User: The target is a DUF4252 domain-containing protein from Flavobacterium, and the binder is an 80-residue minibinder.

Target sequence: MKTVWILLIVCNFSFGQLKVNYYKVQNKFGKTITDKTFVQKKLISDSETAYFSFSKKDSLLLDVSFTKTVGYLDTQFEELRNEFIGNFEPTKVKQWENLVGYYDEKKNIMIIKTFADYTRMKLTEIAFFTSNESIKGFLPLFDENFH

Starting binder: SVEEELEKIIEDFIEVMKRLLEEGEDSEVVLKLYEEYMAQLMKVAKKHGVPVPEYMVELNRAYYEVLAEYGERIAELEAQ

Predicted structure:
């Protein structure tokens, strides 16, 4: 990360950027985050859940993941991607039996799609990662030695 | 089975993580634990020649879930 507060503040007030201010998320989803953890779970509906992970340093939203038991339509995925990531130009794509990983190395943004089964007809989980720790953890998915 | 071994790793992670949080360990210690367990999943996958992407997602989910539950519990106690 090379975040300059002034530059980050200007960029973060642009719509469609993941690094949205902590208070904006709290106003939309309610206050439940403490200084002991920076993760918030929200039940969007009976079948849909979201997790928000924030930077301890500056309270910016770094990671967001969604689950939906009935699955996401392609248009729903694109709406979420546009809202939280915006422009996304993956330089690496890796397909697994029930998972597809996308990594934009230039922007250091990763998307993980998880499907209900190997047919990949039903998208049940979506993760948008910009934190170093989450991306580091999933980088091995793109290691050529894994397959 | 390899699946049982991988699930055991995740179950052990949850147990240890909850204990560390209850003992008051800071988030950096817990993050290091998470990274070590992710590496353990990868080691098992490599040993058996089996991809583990589902289990990596599951471990990540468990990490978020436990943090969210702990944060909610602390917020409830502070409101009393």
């Amino acid at each position: 990360m090379k975040t300059v507060w002034i530059l980050l503040i200007v960029c973060n007030f642009s719509f469609g950027q993941l690094k949205v201010n902590y208070y904006k998320v709290q106003n939309k989803f309610g206050k439940t985050i403490t200084d002991k953890t920076f993760v918030q779970k929200k039940l969007i509906s009976d079948s849909e859940t979201a997790y928000f992970s924030f930077s301890k340093k500056d309270s910016l939203l770094l990671d967001v993941s969604f689950t939906k038991t009935v699955g996401y339509l392609d248009t729903q995925f694109e709406e979420l991607r546009n809202e939280f990531i915006g422009n996304f130009e993956p330089t690496k794509v890796k397909q697994w039996e029930n998972l597809v990983g996308y990594y934009d190395e230039k922007k250091n943004i990763m998307i993980i799609k998880t499907f209900a089964d190997y047919t990949r007809m039903k998208l049940t989980e979506i993760a948008f990662f910009t934190s170093n720790e989450s991306i580091k953890g999933f980088l091995p998915l793109f290691d050529e030695n894994f397959h | 089975s390899v699946e049982e071994e991988l699930e055991k790793i995740i179950e052990d992670f949850i147990e240890v993580m909850k204990r560390l949080l209850e003992e008051g360990e800071d988030s950096e210690v817990v993050l290091k634990l998470y990274e070590e367990y992710m590496a353990q999943l990868m080691k098992v996958a490599k040993k058996h020649g089996v991809p583990v992407p589902e289990y990596m997602v599951e471990l990540n989910r468990a990490y978020y879930e436990v943090l969210a539950e702990y944060g909610e519990r602390i917020a409830e106690l502070e409101a009393q």

What does the site look like?

Model: The target offers strands bearing V39, Y51, W96 and L99, alongside helical F138 and L141. Charged K41, D63 and E125 punctuate this hydrophobic surface. The binder meets it mainly through helix 3, with help from helix 2. Every structure and binding effect here is a computational prediction, not a measurement. Each variant is compared with the parent, the best design so far.

User: What do P53R, E65L and L67F in helix 3 do?

Model: Computed binding goes down sharply. In the parent, P53 rests against target W96, L99 and L141, E65 forms a salt bridge with target K41, and L67 touches target T37 and V39. The variant has no reliable pose. Putting charge in a greasy patch and removing a salt bridge could both hurt.

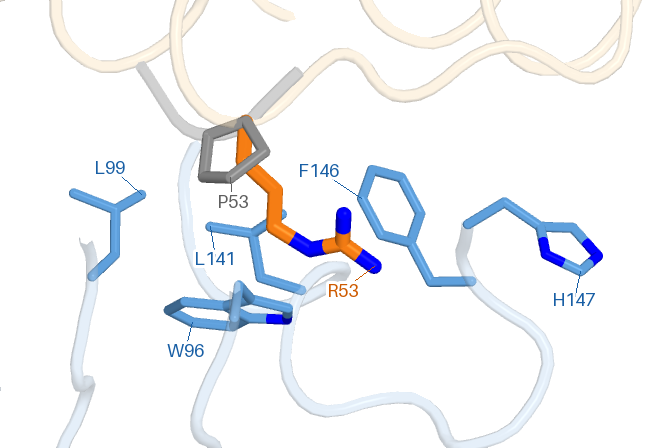
P53R near target W96, L99 and L141, with the old side chain gray, the new one orange and target residues blue. Dashes in these pictures mark polar contacts in a single prediction; the text follows the consensus of the predictions, so the two can differ.

User: What about Y64M and Y70L in the same helix?

Model: The pair is predicted to be neutral, so the parent stays. M64 still meets target V39 and Y51 but lacks tyrosine's hydrogen bonds to target D63 and S134. L70 lets go of target K36 and T37. The contacts don't explain why these losses cost so little.

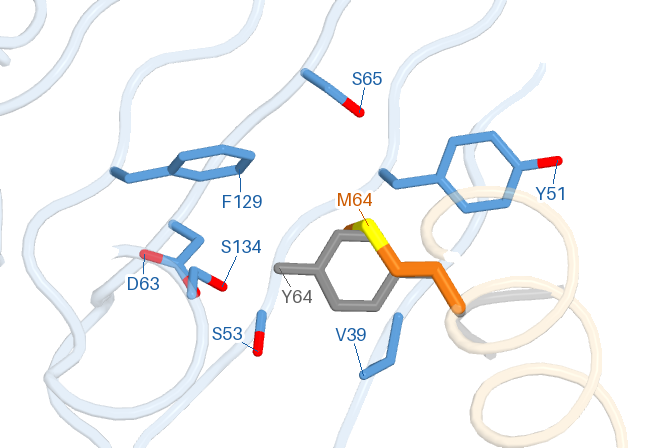
Y64M beside target V39, Y51, D63 and S134.

User: And M56V, A68S and A75S, also in helix 3?

Model: They are predicted to diminish binding. V56 keeps methionine's partners, target F138 and L141. S68 gains packing against target V39, Q40 and K41, while S75 makes no lasting contact. Elsewhere, binder M42 loses target F146 and binder L67 loses its backbone hydrogen bond to target T37, which may outweigh the gain.

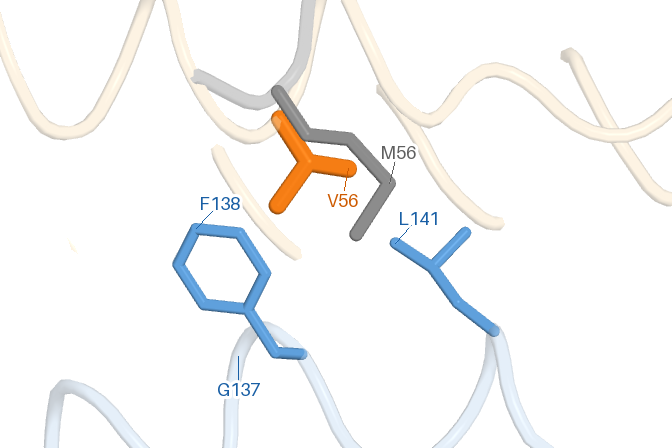
M56V beside target G137, F138 and L141.

User: How do M56I and N60Y, a helical turn apart, fare?

Model: They are predicted to be strongly deleterious. I56 retains target F138 and L141, and Y60 adds target F129 to asparagine's contact with F138. However, binder R61 stops packing against target Y51, and the hydrogen bond to target T37 disappears. The bulky ring may nudge helix 3 out of place.

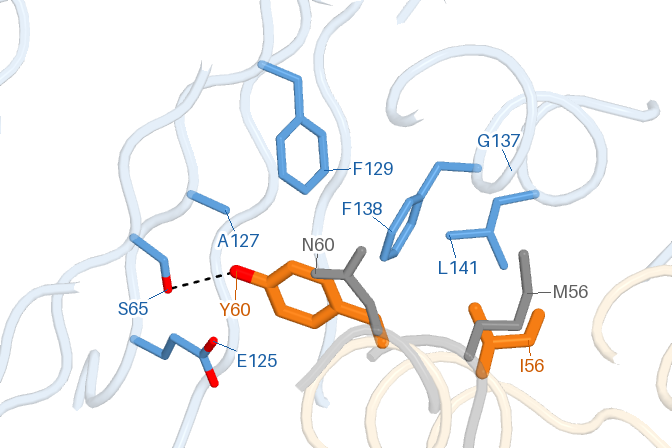
N60Y and M56I near target F129, F138 and L141.

User: What happens with M56Y, L67M and A75L?

Model: Computed binding goes down. Y56 finds no new partners, M67 touches target T37 and V39 without leucine's backbone hydrogen bond, and L75 only grazes the target. Binder E35 also comes near target E133, a possible repulsion, and binder Y64 loses its hydrogen bond to target S134.

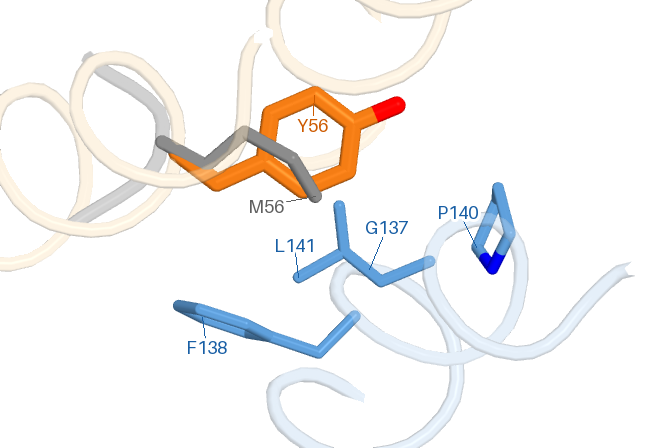
M56Y near target F138, P140 and L141.

User: What of M42Q in helix 2 and P51I in the following loop?

Model: Computed binding is essentially unchanged, and neither swap is kept. Q42 holds target P140 but gives up F146, while I51 keeps target W96 and picks up F146. One hydrophobic contact may simply replace the other.

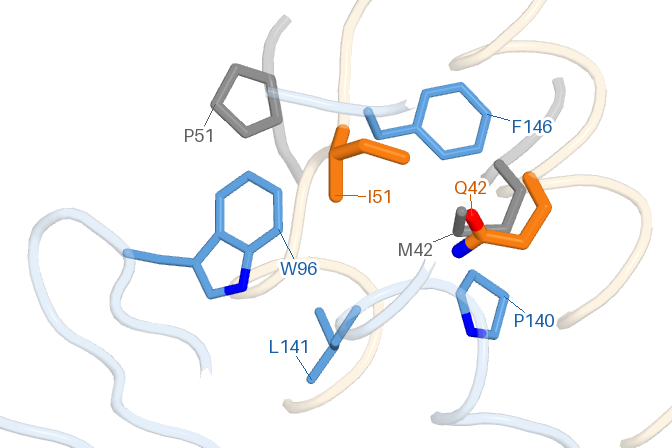
P51I and M42Q around target W96, P140 and F146.

User: And the helix 3 neighbours L67V and A68K?

Model: These are predicted to diminish binding greatly. The parent's L67 lies against target T37 and V39, and its A68 just brushes target V39 and K41. No dependable pose emerges, but a long, positive side chain beside target K41 could bring crowding and repulsion.

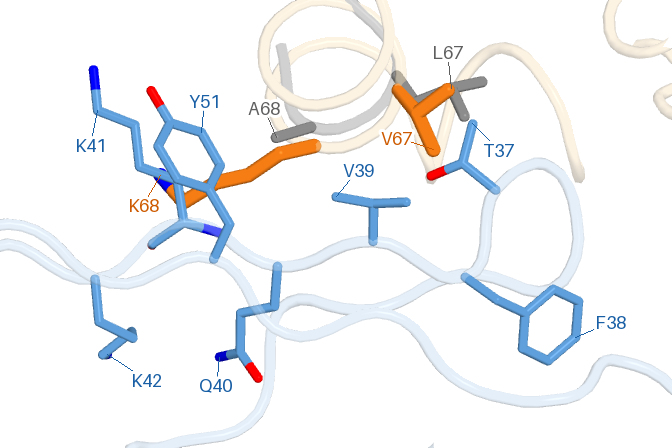
L67V and A68K laid onto the parent's pose, near target T37, V39 and K41.

User: What about M38F in helix 2 with M56V and L67V?

Model: Computed binding falls steeply. In the parent, M38 skims target G137, M56 covers target F138 and L141, and L67 meets target T37 and V39. The variant cannot be placed with confidence, and this result alone doesn't tell which swap is responsible.

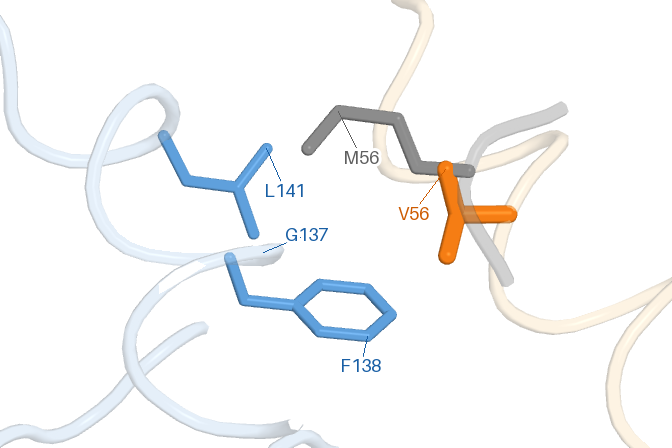
M56V overlaid on the parent's pose, beside target F138 and L141.

User: How about Y64I with A68K?

Model: The combination is predicted to be highly deleterious, with no trustworthy pose. Isoleucine cannot make tyrosine's hydrogen bonds to target D63 and S134, but neither could the tolerated methionine. Suspicion therefore falls on its branched shape, or on lysine near target K41.

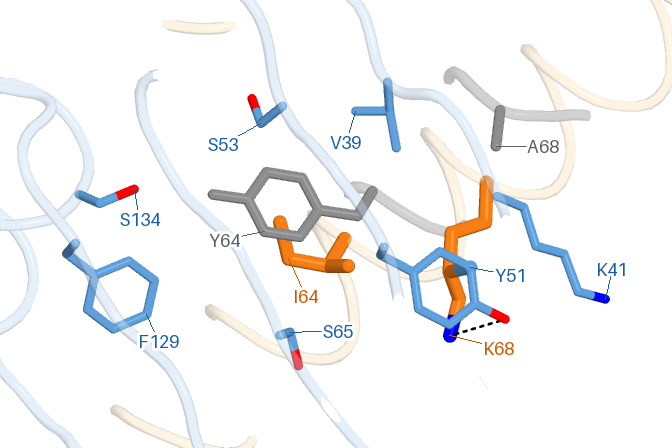
Y64I and A68K near target V39, K41 and Y51.

User: What do P53F and A68V do?

Model: Computed binding drops a long way. F53 leaves proline's partners, target W96 and L141, and reaches toward target S65, I112 and E125. The pose shifts, V68 has no stable contact, and binder Y64 loses target V39 and S53. Accommodating the large ring may displace the helix.

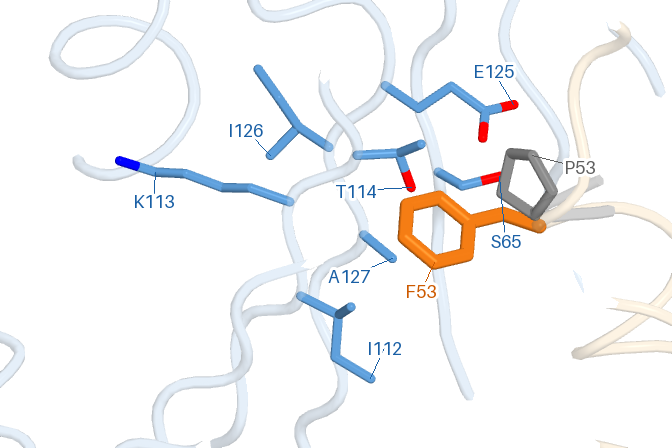
P53F near target S65, I112 and E125, with the old binder laid onto the new pose.

User: And N60D, A68Q and E72S along helix 3?

Model: They are predicted to diminish binding severely, leaving the pose uncertain. The parent's N60 leans on target F138, while A68 and E72 hardly reach target K41. A negative charge against an aromatic ring may be costly, as may extra bulk at 68.

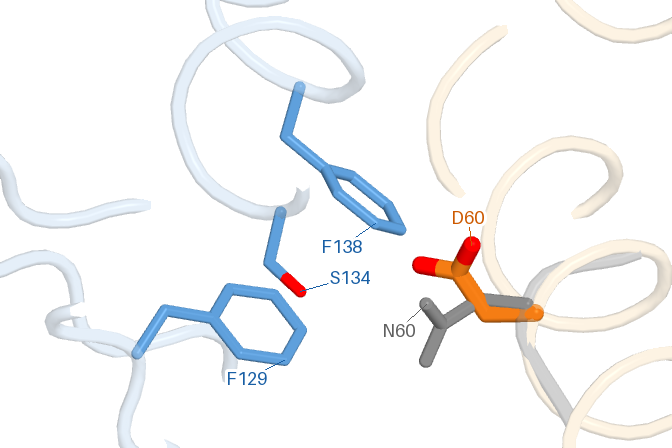
N60D laid onto the parent's pose, near target F129, S134 and F138.

User: What about E54R and Y70H in that helix?

Model: This pair is predicted to be deleterious. E54 rests on target N98, which arginine only grazes. H70 loses tyrosine's hold on target K36 and T37, and binder L67 stops packing there too. The helix seems to loosen at two separate places.

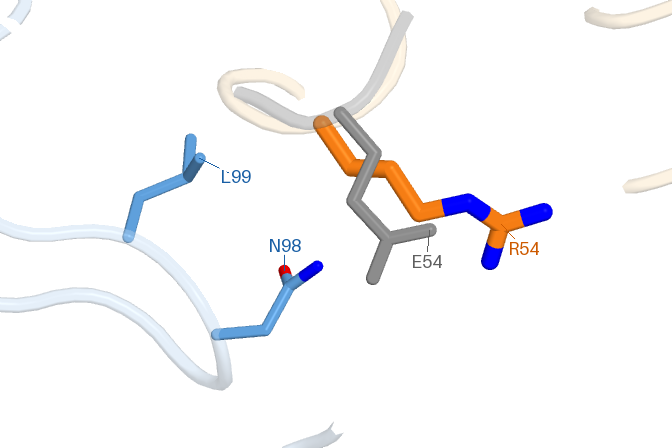
E54R beside target N98 and L99.

User: How do M38H, N60M and L67F fare?

Model: Computed binding goes far down. The original residues lie by target G137, F138 and the T37 to V39 stretch, respectively. Without a credible new pose, contacts cannot explain the loss, though both variants carrying L67F fare badly.

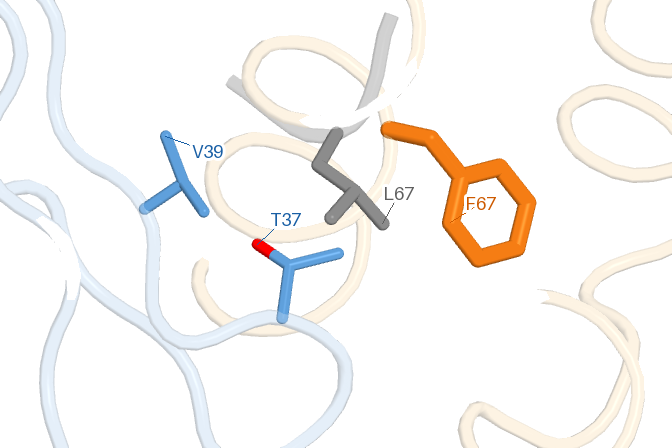
L67F superimposed on the parent's pose, beside target T37 and V39.

User: What happens with M38F and L67V?

Model: They are predicted to boost binding, and this variant becomes the parent. Where methionine scarcely reached, binder F38 now packs against target G137 and F138. V67 keeps leucine's contacts and adds the target's own F38. Binder Y34 gains a hydrogen bond to target S134, though binder Y64 loses one to target D63. Fuller hydrophobic packing is a plausible cause.

The earlier variant with these two swaps differed only by M56V, so that swap is predicted to be very harmful in this setting. Short, branched valine may cover target F138 and L141 less well than methionine.

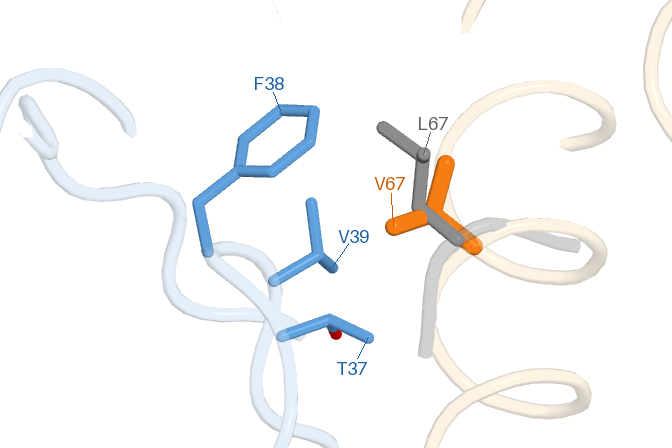
L67V beside target T37, F38 and V39.

User: What about Y34R in helix 2, with P53A and Y64K?

Model: Computed binding goes up, and all three are carried into the new parent. Y34 touched target E133 and bonded to S134, whereas R34 hydrogen-bonds to the backbone of both. A53 retains target W96 and L141 but releases L99. K64 gives up target V39, keeps Y51, and forms a salt bridge with target D63 and a hydrogen bond to target S65. These polar links may drive the gain, but no swap is isolated.

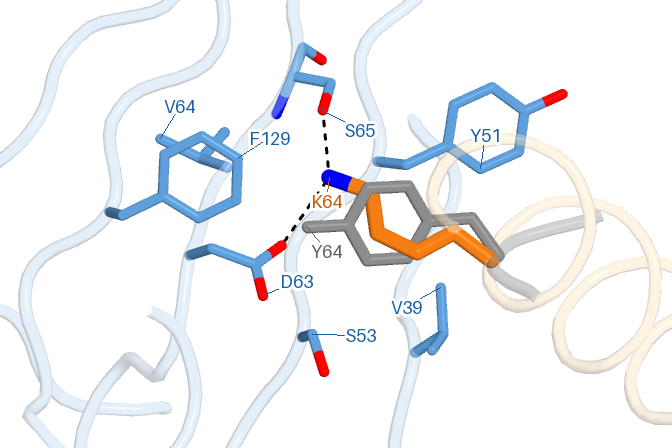
Y64K among target Y51, D63 and S65.

User: And E35Q and F38L in helix 2, with A53P?

Model: They are predicted to diminish binding substantially. Q35 hydrogen-bonds to the target backbone at E133 instead of G137, while binder R34 loses both backbone bonds, despite gaining a salt bridge to target D63. L38 keeps phenylalanine's partners, and P53 trades target L141 for L99. Since earlier parents had proline, the rearranged helix 2 contacts seem the likelier cause.

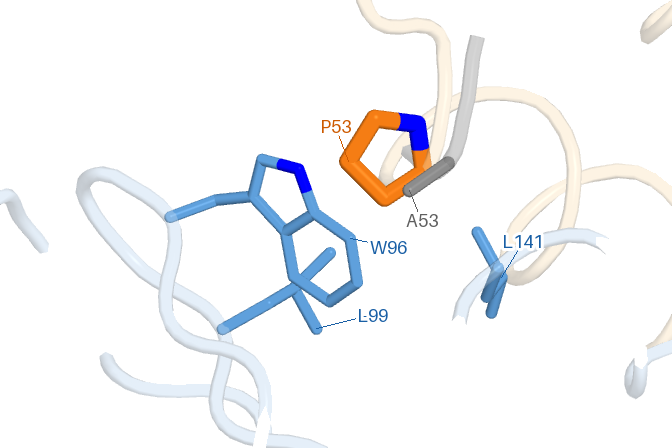
A53P near target W96, L99 and L141.

User: What do R34H, A53D and M56V do?

Model: Computed binding plunges, and no reliable pose remains. Histidine may be too short for arginine's bonds to target E133 and S134, and aspartate brings charge to where alanine met target W96 and L141. M56V is already suspect, so any of the three could contribute.

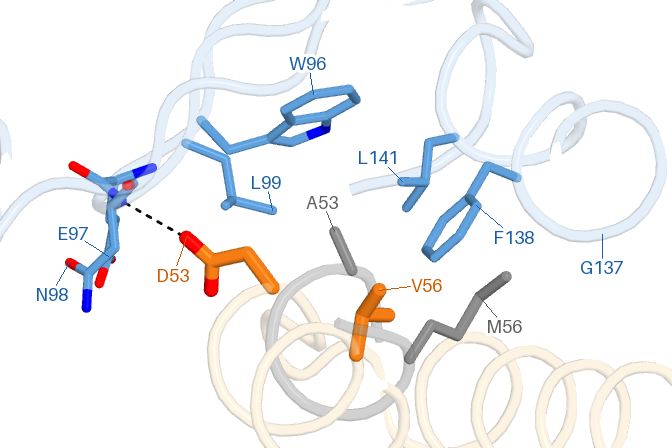
A53D and M56V near target W96, L99, F138 and L141.

User: Which design comes out best overall?

Model: The one carrying Y34R, M38F, P53A, Y64K and L67V, whose computed binding is far above that of the start.

Its sequence: SVEEELEKIIEDFIEVMKRLLEEGEDSEVVLKLREEYFAQLMKVAKKHGVPVAEYMVELNRAYKEVVAEYGERIAELEAQ

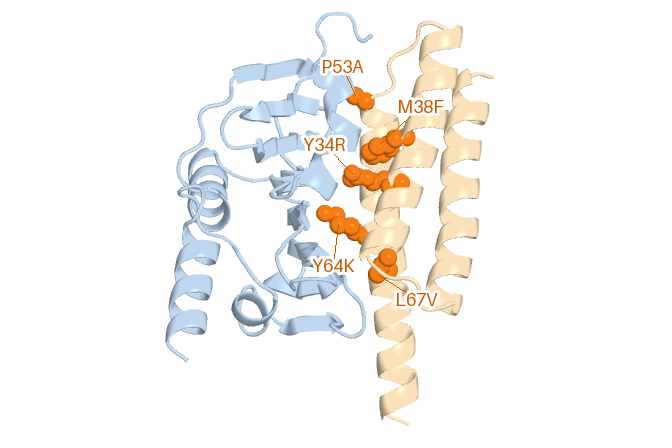
The whole final complex, with the target pale blue, the binder pale orange and side chains that differ from the start as orange spheres.

User: What does this target want from a binder?

Model: The predictions favor hydrophobic cover for target G137, F138, P140 and L141, supplied by binder F38, M42 and M56. They also favor compact residues along helix 3: alanine at 53 against target W96, valine at 67 against target T37 to V39, and alanine at 68 beside target K41. Neutral asparagine stays at 60, against target F138.

Around that packing, they favor matched polar partners. Binder R34 and E35 bond to the target's helical backbone, while binder R61, K64, E72 and E78 pair with target E125, D63, K41 and K36, respectively.

They disfavor valine at binder position 56 most directly. Charge or bulk at 53, replacements at 60, phenylalanine at 67 and larger residues at 68 also accompany lower computed binding, though always alongside other swaps, so those warnings are less certain.